# Tuning a minibinder against a DUF6968 domain

The surface this binder covers is a mostly helical patch of leucines and tyrosines, edged by a tryptophan and several charged side chains. It belongs to a DUF6968 domain-containing protein from Chthonomonas calidirosea.

Target sequence: MTEETTPEKIASMDFVLRAKRGREKIPVTLCLGKPYKDEKSGWWECPYWIEPVWPPRQTRVGIGENAIEAIQHALYPLGLLICSSCRLYKVKLTKSDAATLYYQFPEAFESIFPEEAAEIKERQAEIERKSEERERHKAMRRGSLSEPLC

Starting binder, 69 residues: MPNHIEILEILESQYESGKATYEKVNDLMDSIENIEEDFDDLPDEVRDKIIEVVSQLLYMIYLKEKAKQ

Predicted structure:
């Protein structure tokens, strides 16, 4: 049995890969590891992996000039791994699952699911327009009745 | 129509060239989706390698775009 040192986990997110055929559900955990400074390169590295399907590897790191940047740079490829897995395995991606992936990994989700991303953006834009209209309408009422206080 | 192994070879060539585009990678993913043999039925090593190379290509494209800014 080959034993690899697992990076110290600092953050995680549960997700479920839902098989399109049959009823199989494969629970996975998306993980970020503790950033460390690589002595040879002088760059910071932040491991990312997905339990159990994508174990940690030296190639699965975000790289940055400091720990925060390394974490930021790990999020996109982590999102790519889960999103490309969903697309290529033809996972049953419910609206809730899609929204979750888009909110957590918007750039990666858009790279893999551009049409779904466009639909989510359109819905968000419509909600924002309606909210702005409602706020403008409220402001006009306040302005007519209590205008101006300052 | 290329099979999964042939698409993997194309993906690896795109990675080696360093000139891949998002459009090309997306076209290759579409090709994978249109193959009659299910992706799920491939040997583990082939499936994992395809997903890994796709992810690596998209990450390289992303890094190049960031470097232009």
């Amino acid at each position: 049995m080959t034993e690899e040192t697992t990076p110290e986990k600092i953050a995680s997110m549960d997700f479920v890969l839902r098989a399109k055929r049959g009823r199989e559900k494969i629970p996975v955990t998306l993980c970020l590891g503790k950033p460390y400074k690589d002595e040879k390169s002088g760059w910071w590295e932040c491991p990312y992996w997905i339990e159990p399907v994508w174990p940690p590897r030296q190639t699965r790191v975000g790289i940055g000039e400091n720990a925060i940047e390394a974490i930021q740079h790990a999020l996109y490829p982590l999102g790519l791994l889960i999103c490309s897995s969903c697309r290529l395995y033809k996972v049953k991606l419910t609206k809730s699952d899609a929204a979750t992936l888009y909110y957590q990994f918007p750039e990666a989700f858009e790279s893999i699911f551009p049409e779904e991303a466009a639909e989510i953006k359109e819905r968000q834009a419509e909600i924002e327009r309606k909210s702005e209209e409602r706020e403008r309408h409220k402001a006009m009422r306040r302005g007519s009745l209590s205008e101006p206080l300052c | 129509m290329p099979n999964h192994i042939e698409i993997l070879e194309i993906l690896e060539s795109q990675y080696e060239s360093g000139k891949a585009t998002y459009e090309k990678v997306n076209d290759l993913m579409d090709s994978i989706e249109n193959i009659e043999e299910d992706f799920d039925d491939l040997p583990d090593e082939v499936r994992d390698k395809i997903i890994e190379v796709v992810s690596q290509l998209l990450y390289m494209i992303y890094l190049k775009e960031k470097a232009k800014q």

All structures and binding changes here are predicted rather than measured. Each candidate is built on the reference, meaning the best design so far, and compared with it.

## Helices 2 and 3 and their connecting loop

With D41P, R47E, D48H and Y59F, the binder should bind about as avidly as the reference. Its Pro41 trades a salt bridge to target Arg21 for packing on Glu24 and Ile26, and His48 adds target Val53 to an existing Trp54 contact. Binder Glu47 lets go of target Tyr89, while Phe59 still covers Tyr76 and Pro77 but cannot hydrogen bond to the His73 backbone. Gains and losses may cancel, and the edits are not kept.

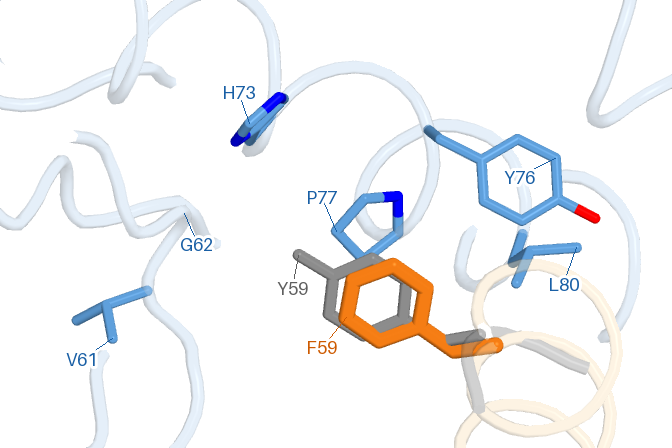
Y59F near target His73, Tyr76 and Pro77, with the old side chain gray, the new one orange and target residues blue. These views use one predicted model apiece and draw its polar contacts as dashes; the text goes by what most predictions agree on, which may be fewer bonds.

Carrying S13E and Y22F, the binder is probably no different in strength, so the reference stays. Its position 13 has no steady target contact either way. Removing the hydroxyl from binder Tyr22 loses a hydrogen bond to the target's Ser111 backbone, which appears dispensable.

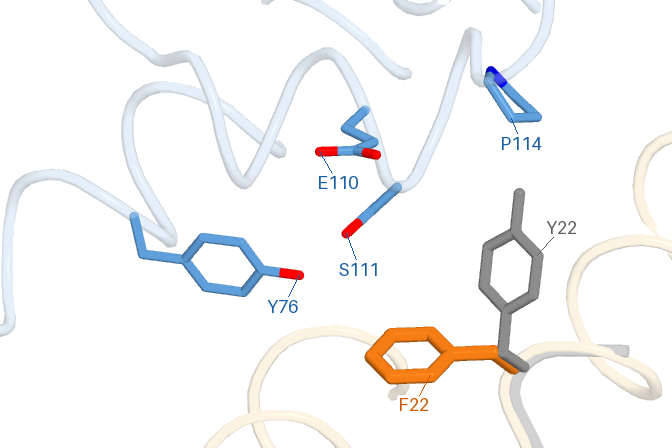
Y22F beside target Tyr76, Ser111 and Pro114.

Combining E33P, F39K, I51T and L58Q badly hurts predicted binding, and no reliable complex emerges. In the reference, binder Phe39 and Ile51 cover target Leu88 and Tyr89, Leu58 meets Leu80 and Ile112, and Glu33 pairs with Arg87. Polar replacements plausibly spoil that greasy packing, and proline may disrupt helix 2.

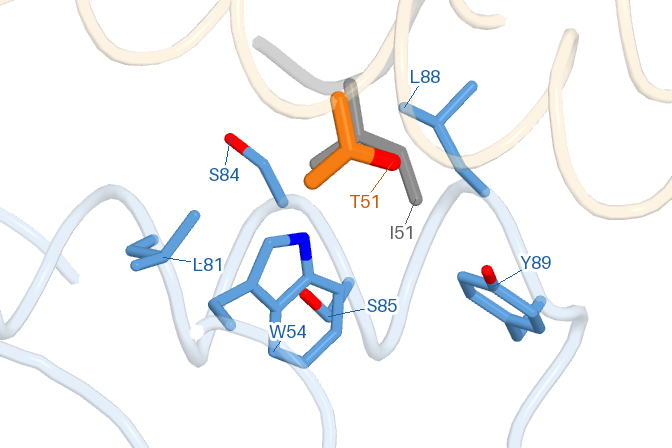
I51T among target Trp54, Ser85, Leu88 and Tyr89.

The candidate with Y15K, M29I, V46I and R47K is predicted to be affinity-reducing, and its placement is uncertain. Of the replaced binder residues, only Met29 (on target Arg87, Leu88 and Ile112) and Arg47 (on Tyr89) make steady contacts. The others could affect the fold, so the cause stays open.

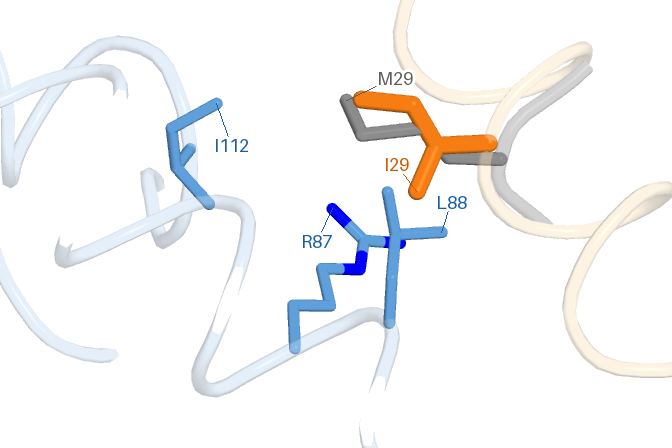
M29I near target Arg87, Leu88 and Ile112.

With Y59I and Y62R, the binder is likely tighter, and it becomes the reference. Its Ile59 gives up the hydrogen bond to target His73 but adds Leu80 to the packing on Tyr76 and Pro77. Binder Arg62 stays against target Tyr76 and turns a hydrogen bond with Glu107 into a salt bridge. Added hydrophobic contact and charge pairing could both contribute.

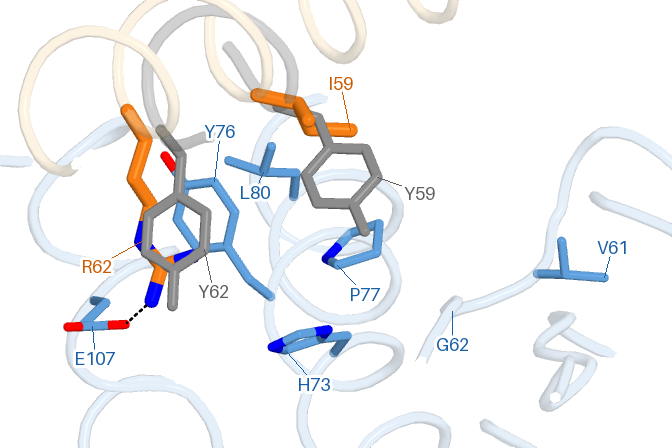
Y59I and Y62R with target Tyr76, Pro77, Leu80 and Glu107.

Predicted affinity after I32Y, F39A, L58S and R62Q stands far below that of the reference. There is no trustworthy structure to inspect. However, the edits shrink binder side chains that cover target Leu88, Tyr89 and Leu80, put a bulkier ring beside Leu88, and remove the charge facing Glu107.

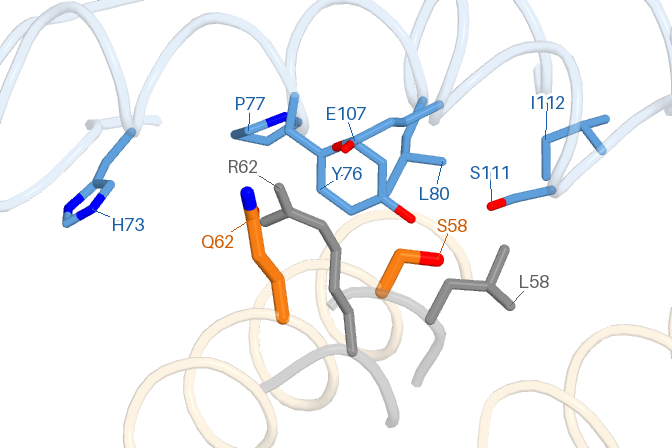
R62Q and L58S near target Tyr76, Leu80 and Glu107.

The binder with S55A and Q56D should bind less avidly than the reference. Its Ser55 rests on target Leu80, which Ala55 only grazes, and position 56 has no steady partner before or after. Poorer packing may matter, as may aspartate's low helix propensity.

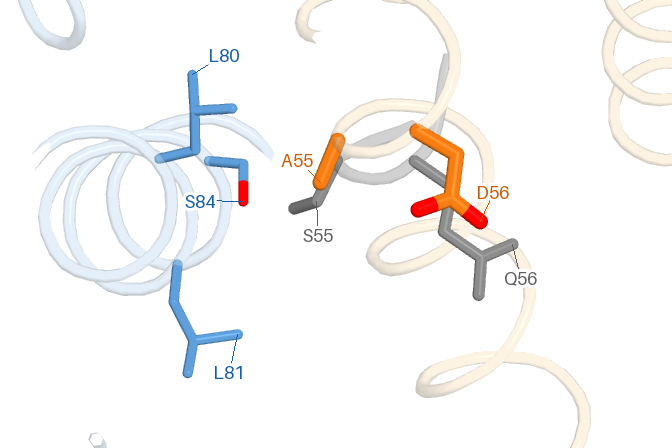
S55A and Q56D near target Leu80, Leu81 and Ser84.

## Around target Arg87 and Trp54

Carrying N26F and D48F, the binder is probably much weaker. Its Phe26 replaces a hydrogen bond to target Arg87 with packing on Arg87, Ser111, Ile112 and Pro114, while binder Tyr22 loses hold of Ser111. Binder Phe48 lies on target Val53 and Trp54. Extra packing does not guarantee a better prediction, and these contacts do not explain so large a drop.

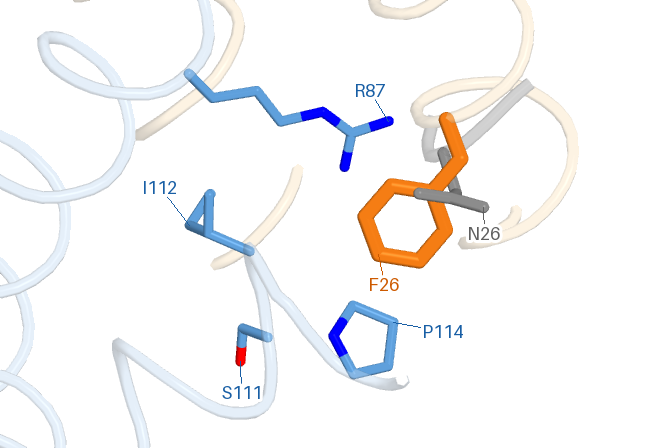
N26F among target Arg87, Ser111, Ile112 and Pro114.

Together, M29L, E33D, D48F and I61A help predicted binding, and all are carried forward. Binder Leu29 keeps target Arg87 and Ile112 but leaves Leu88, and the shorter Asp33 retains the Arg87 salt bridge and the backbone hydrogen bond to Lys90. Binder Phe48 again covers target Val53 and Trp54, Leu58 gains Ser111 and Ile112, and position 61 stays out of contact.

No single edit can take the credit. Since D48F is tolerated here, N26F looks the likelier problem in the previous candidate, although binder Tyr22 and Asn26 lose their hydrogen bonds here too.

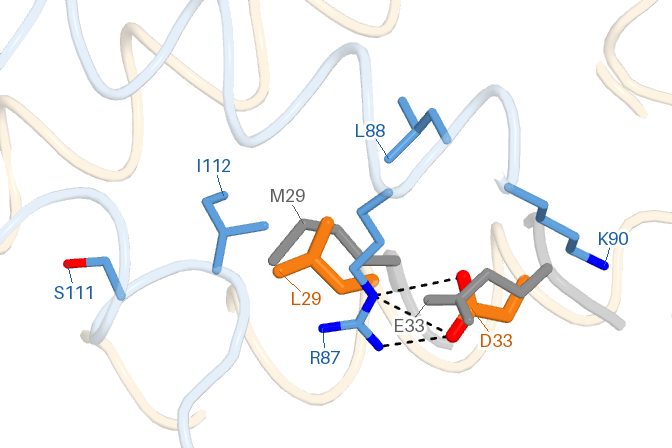
M29L and E33D near target Arg87, Lys90 and Ile112.

The combination N26L, L29F, D33E and I51L is predicted to be strongly affinity-reducing, with no dependable binding mode. D33E merely restores the starting residue. A ring at binder position 29 might crowd target Arg87 and Ile112, or leucine at 51 might fit Trp54, Leu88 and Tyr89 less well than isoleucine. Losing binder Asn26 could also matter.

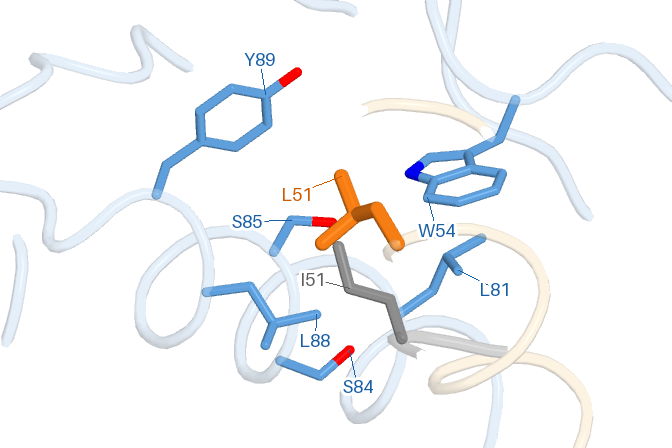
I51L near target Trp54, Leu88 and Tyr89.

## The binder's loop and helix 3

With D40L, I50F, L58Q and R62N, the binder is likely far looser and cannot be placed reliably. In the reference, its Leu58 packs against target Leu80, Ser111 and Ile112, and Arg62 pairs with Glu107. Neutral amides are poor substitutes for either role, though the other edits may share the blame.

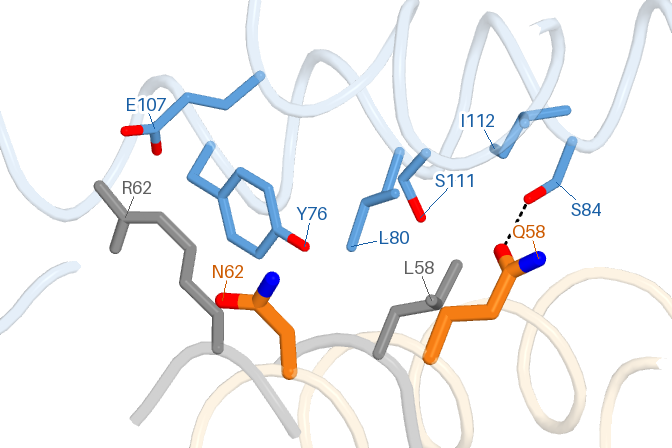
L58Q and R62N near target Leu80, Glu107 and Ile112.

Modelled affinity after D40M and I50A falls far below the reference's, again without a credible complex. Binder Asp40 only brushes target Arg21 and Tyr89, and Ile50 only skims Leu88, so direct contacts explain little. These residues may instead support the binder's loop and helix packing.

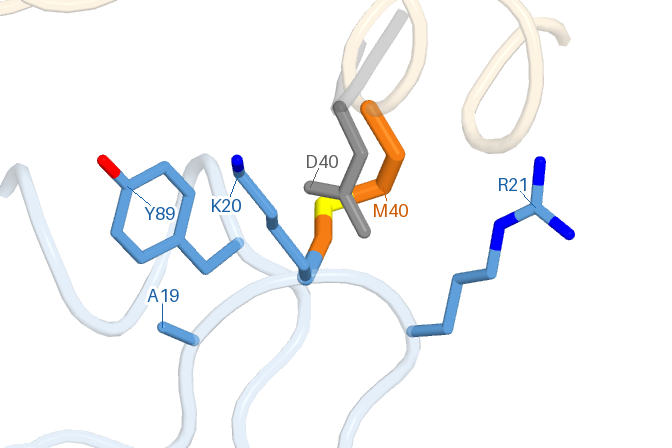
D40M near target Lys20, Arg21 and Tyr89.

The binder with F48V and S55Q should bind more avidly, and it takes over as the reference. Its Val48 leaves target Val53 but keeps Trp54. The longer Gln55 still packs on target Leu80 and now hydrogen bonds to the target's Tyr48 and Pro77 backbone. Binder Asn26 also bonds to target Arg87 and the Ser111 backbone, while Ile59 leaves Leu80. Glutamine's reach is an appealing explanation, but it is not tested alone.

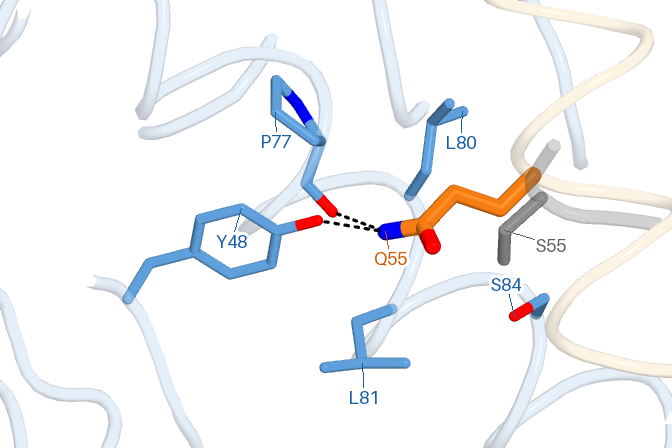
S55Q with target Tyr48, Pro77 and Leu80.

Carrying V48F and Q56D, the binder is probably weaker. It shifts on the target, with Phe48 lying on target Pro55 instead of Trp54. Binder Asp56 gains a salt bridge to target Arg60, but Asn26 loses Arg87, Ser111 and Pro114. The shift may cost more than the new pair repays, and Q56D has now appeared twice in candidates predicted to be weaker.

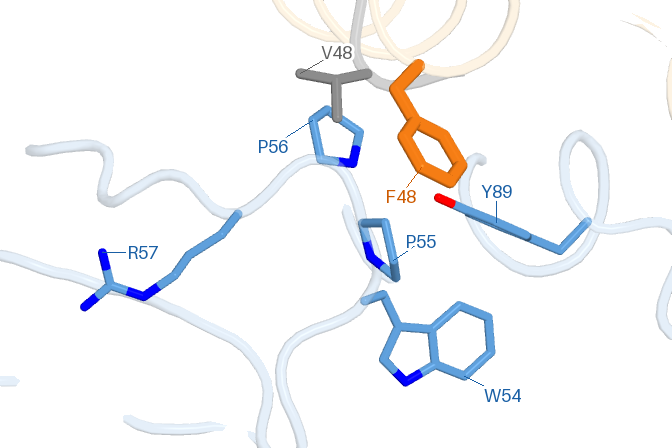
V48F near target Trp54, Pro55 and Pro56.

## Across the binding face

Making Y22L, D30L, Q55N and R62I sharply hurts predicted binding. Binder Leu22 leaves target Ser111, while Leu30 and Ile62 cannot form the salt bridges to Arg87 and Glu107. The shorter binder Asn55 bonds to target Ser84 instead of Tyr48 and Pro77, and Asn26 loses its hydrogen bonds. Added packing elsewhere apparently cannot replace these polar links.

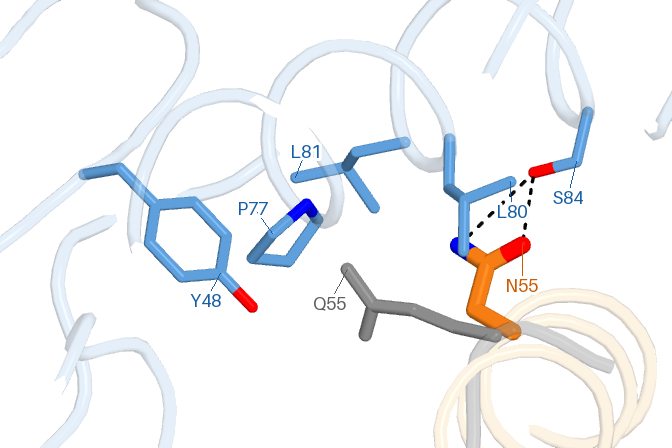
Q55N near target Tyr48, Pro77, Leu80 and Ser84.

The candidate with D38E, F39A, I50V and L58W is predicted to be strongly affinity-reducing, and its docking is unresolved. Glu38 preserves the binder charge that pairs with target Lys20, and Val50 is a small trim. More suspect are binder Ala39, which removes the ring covering target Leu88 and Tyr89, and Trp58, which may be too bulky between Leu80 and Ile112.

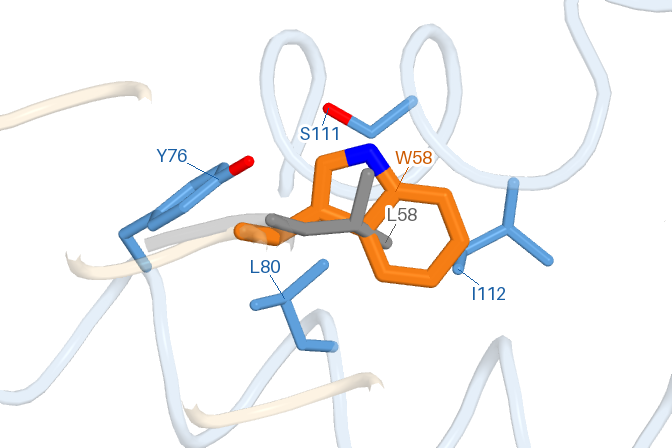
L58W among target Leu80, Ser111 and Ile112.

With R47M and V48Y, the binder is likely looser than the reference. Its Met47 packs on target Leu88 and Tyr89 but lacks arginine's hydrogen bond to Tyr89, while binder Tyr48 keeps the Trp54 contact. Nearby, binder Asp38 loses target Lys20 and Phe39 loses Leu88, suggesting that the loop sits less well.

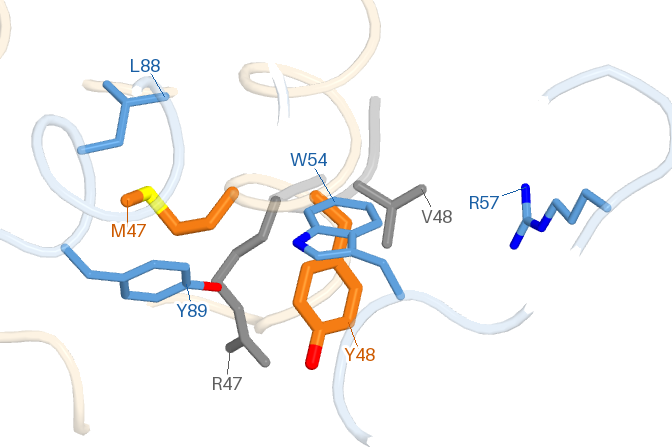
R47M and V48Y near target Trp54, Leu88 and Tyr89.

## The whole interface

The best design carries M29L, E33D, D48V, S55Q, Y59I, I61A and Y62R. It is predicted to bind far better than the starting binder, with a confidently modelled interface.

Its sequence: MPNHIEILEILESQYESGKATYEKVNDLLDSIDNIEEDFDDLPDEVRVKIIEVVQQLLIMARLKEKAKQ

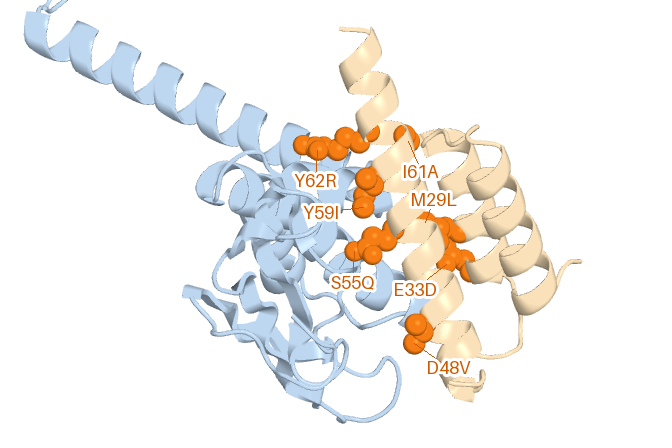
The whole complex, with the target pale blue, the binder pale orange and side chains that differ from the start as orange spheres.

The predictions favor a hydrophobic center. Binder Leu29, Ile32, Phe39 and Ile51 surround target Leu88, Val48 meets Trp54, Leu58 spans Leu80 and Ile112, and Ile59 rests on Tyr76.

Around it, they favor matched polar groups. Binder Asp30 and Asp33 face target Arg87, Asp38 faces Lys20, Glu52 faces Arg57 and Arg60, and Arg62 faces Glu107. Hydrogen bonds run from binder Gln55 to target Tyr48 and Pro77, from Asn26 to Arg87 and Ser111, and from Arg47 to Tyr89.

They disfavor replacing binder Phe39, Ile50, Ile51 or Leu58, putting hydrophobic residues at 26 or 40, adding aspartate at 56, and removing the charge from Arg62. Every candidate carries several edits, so these preferences are inferred from combinations rather than established for single residues.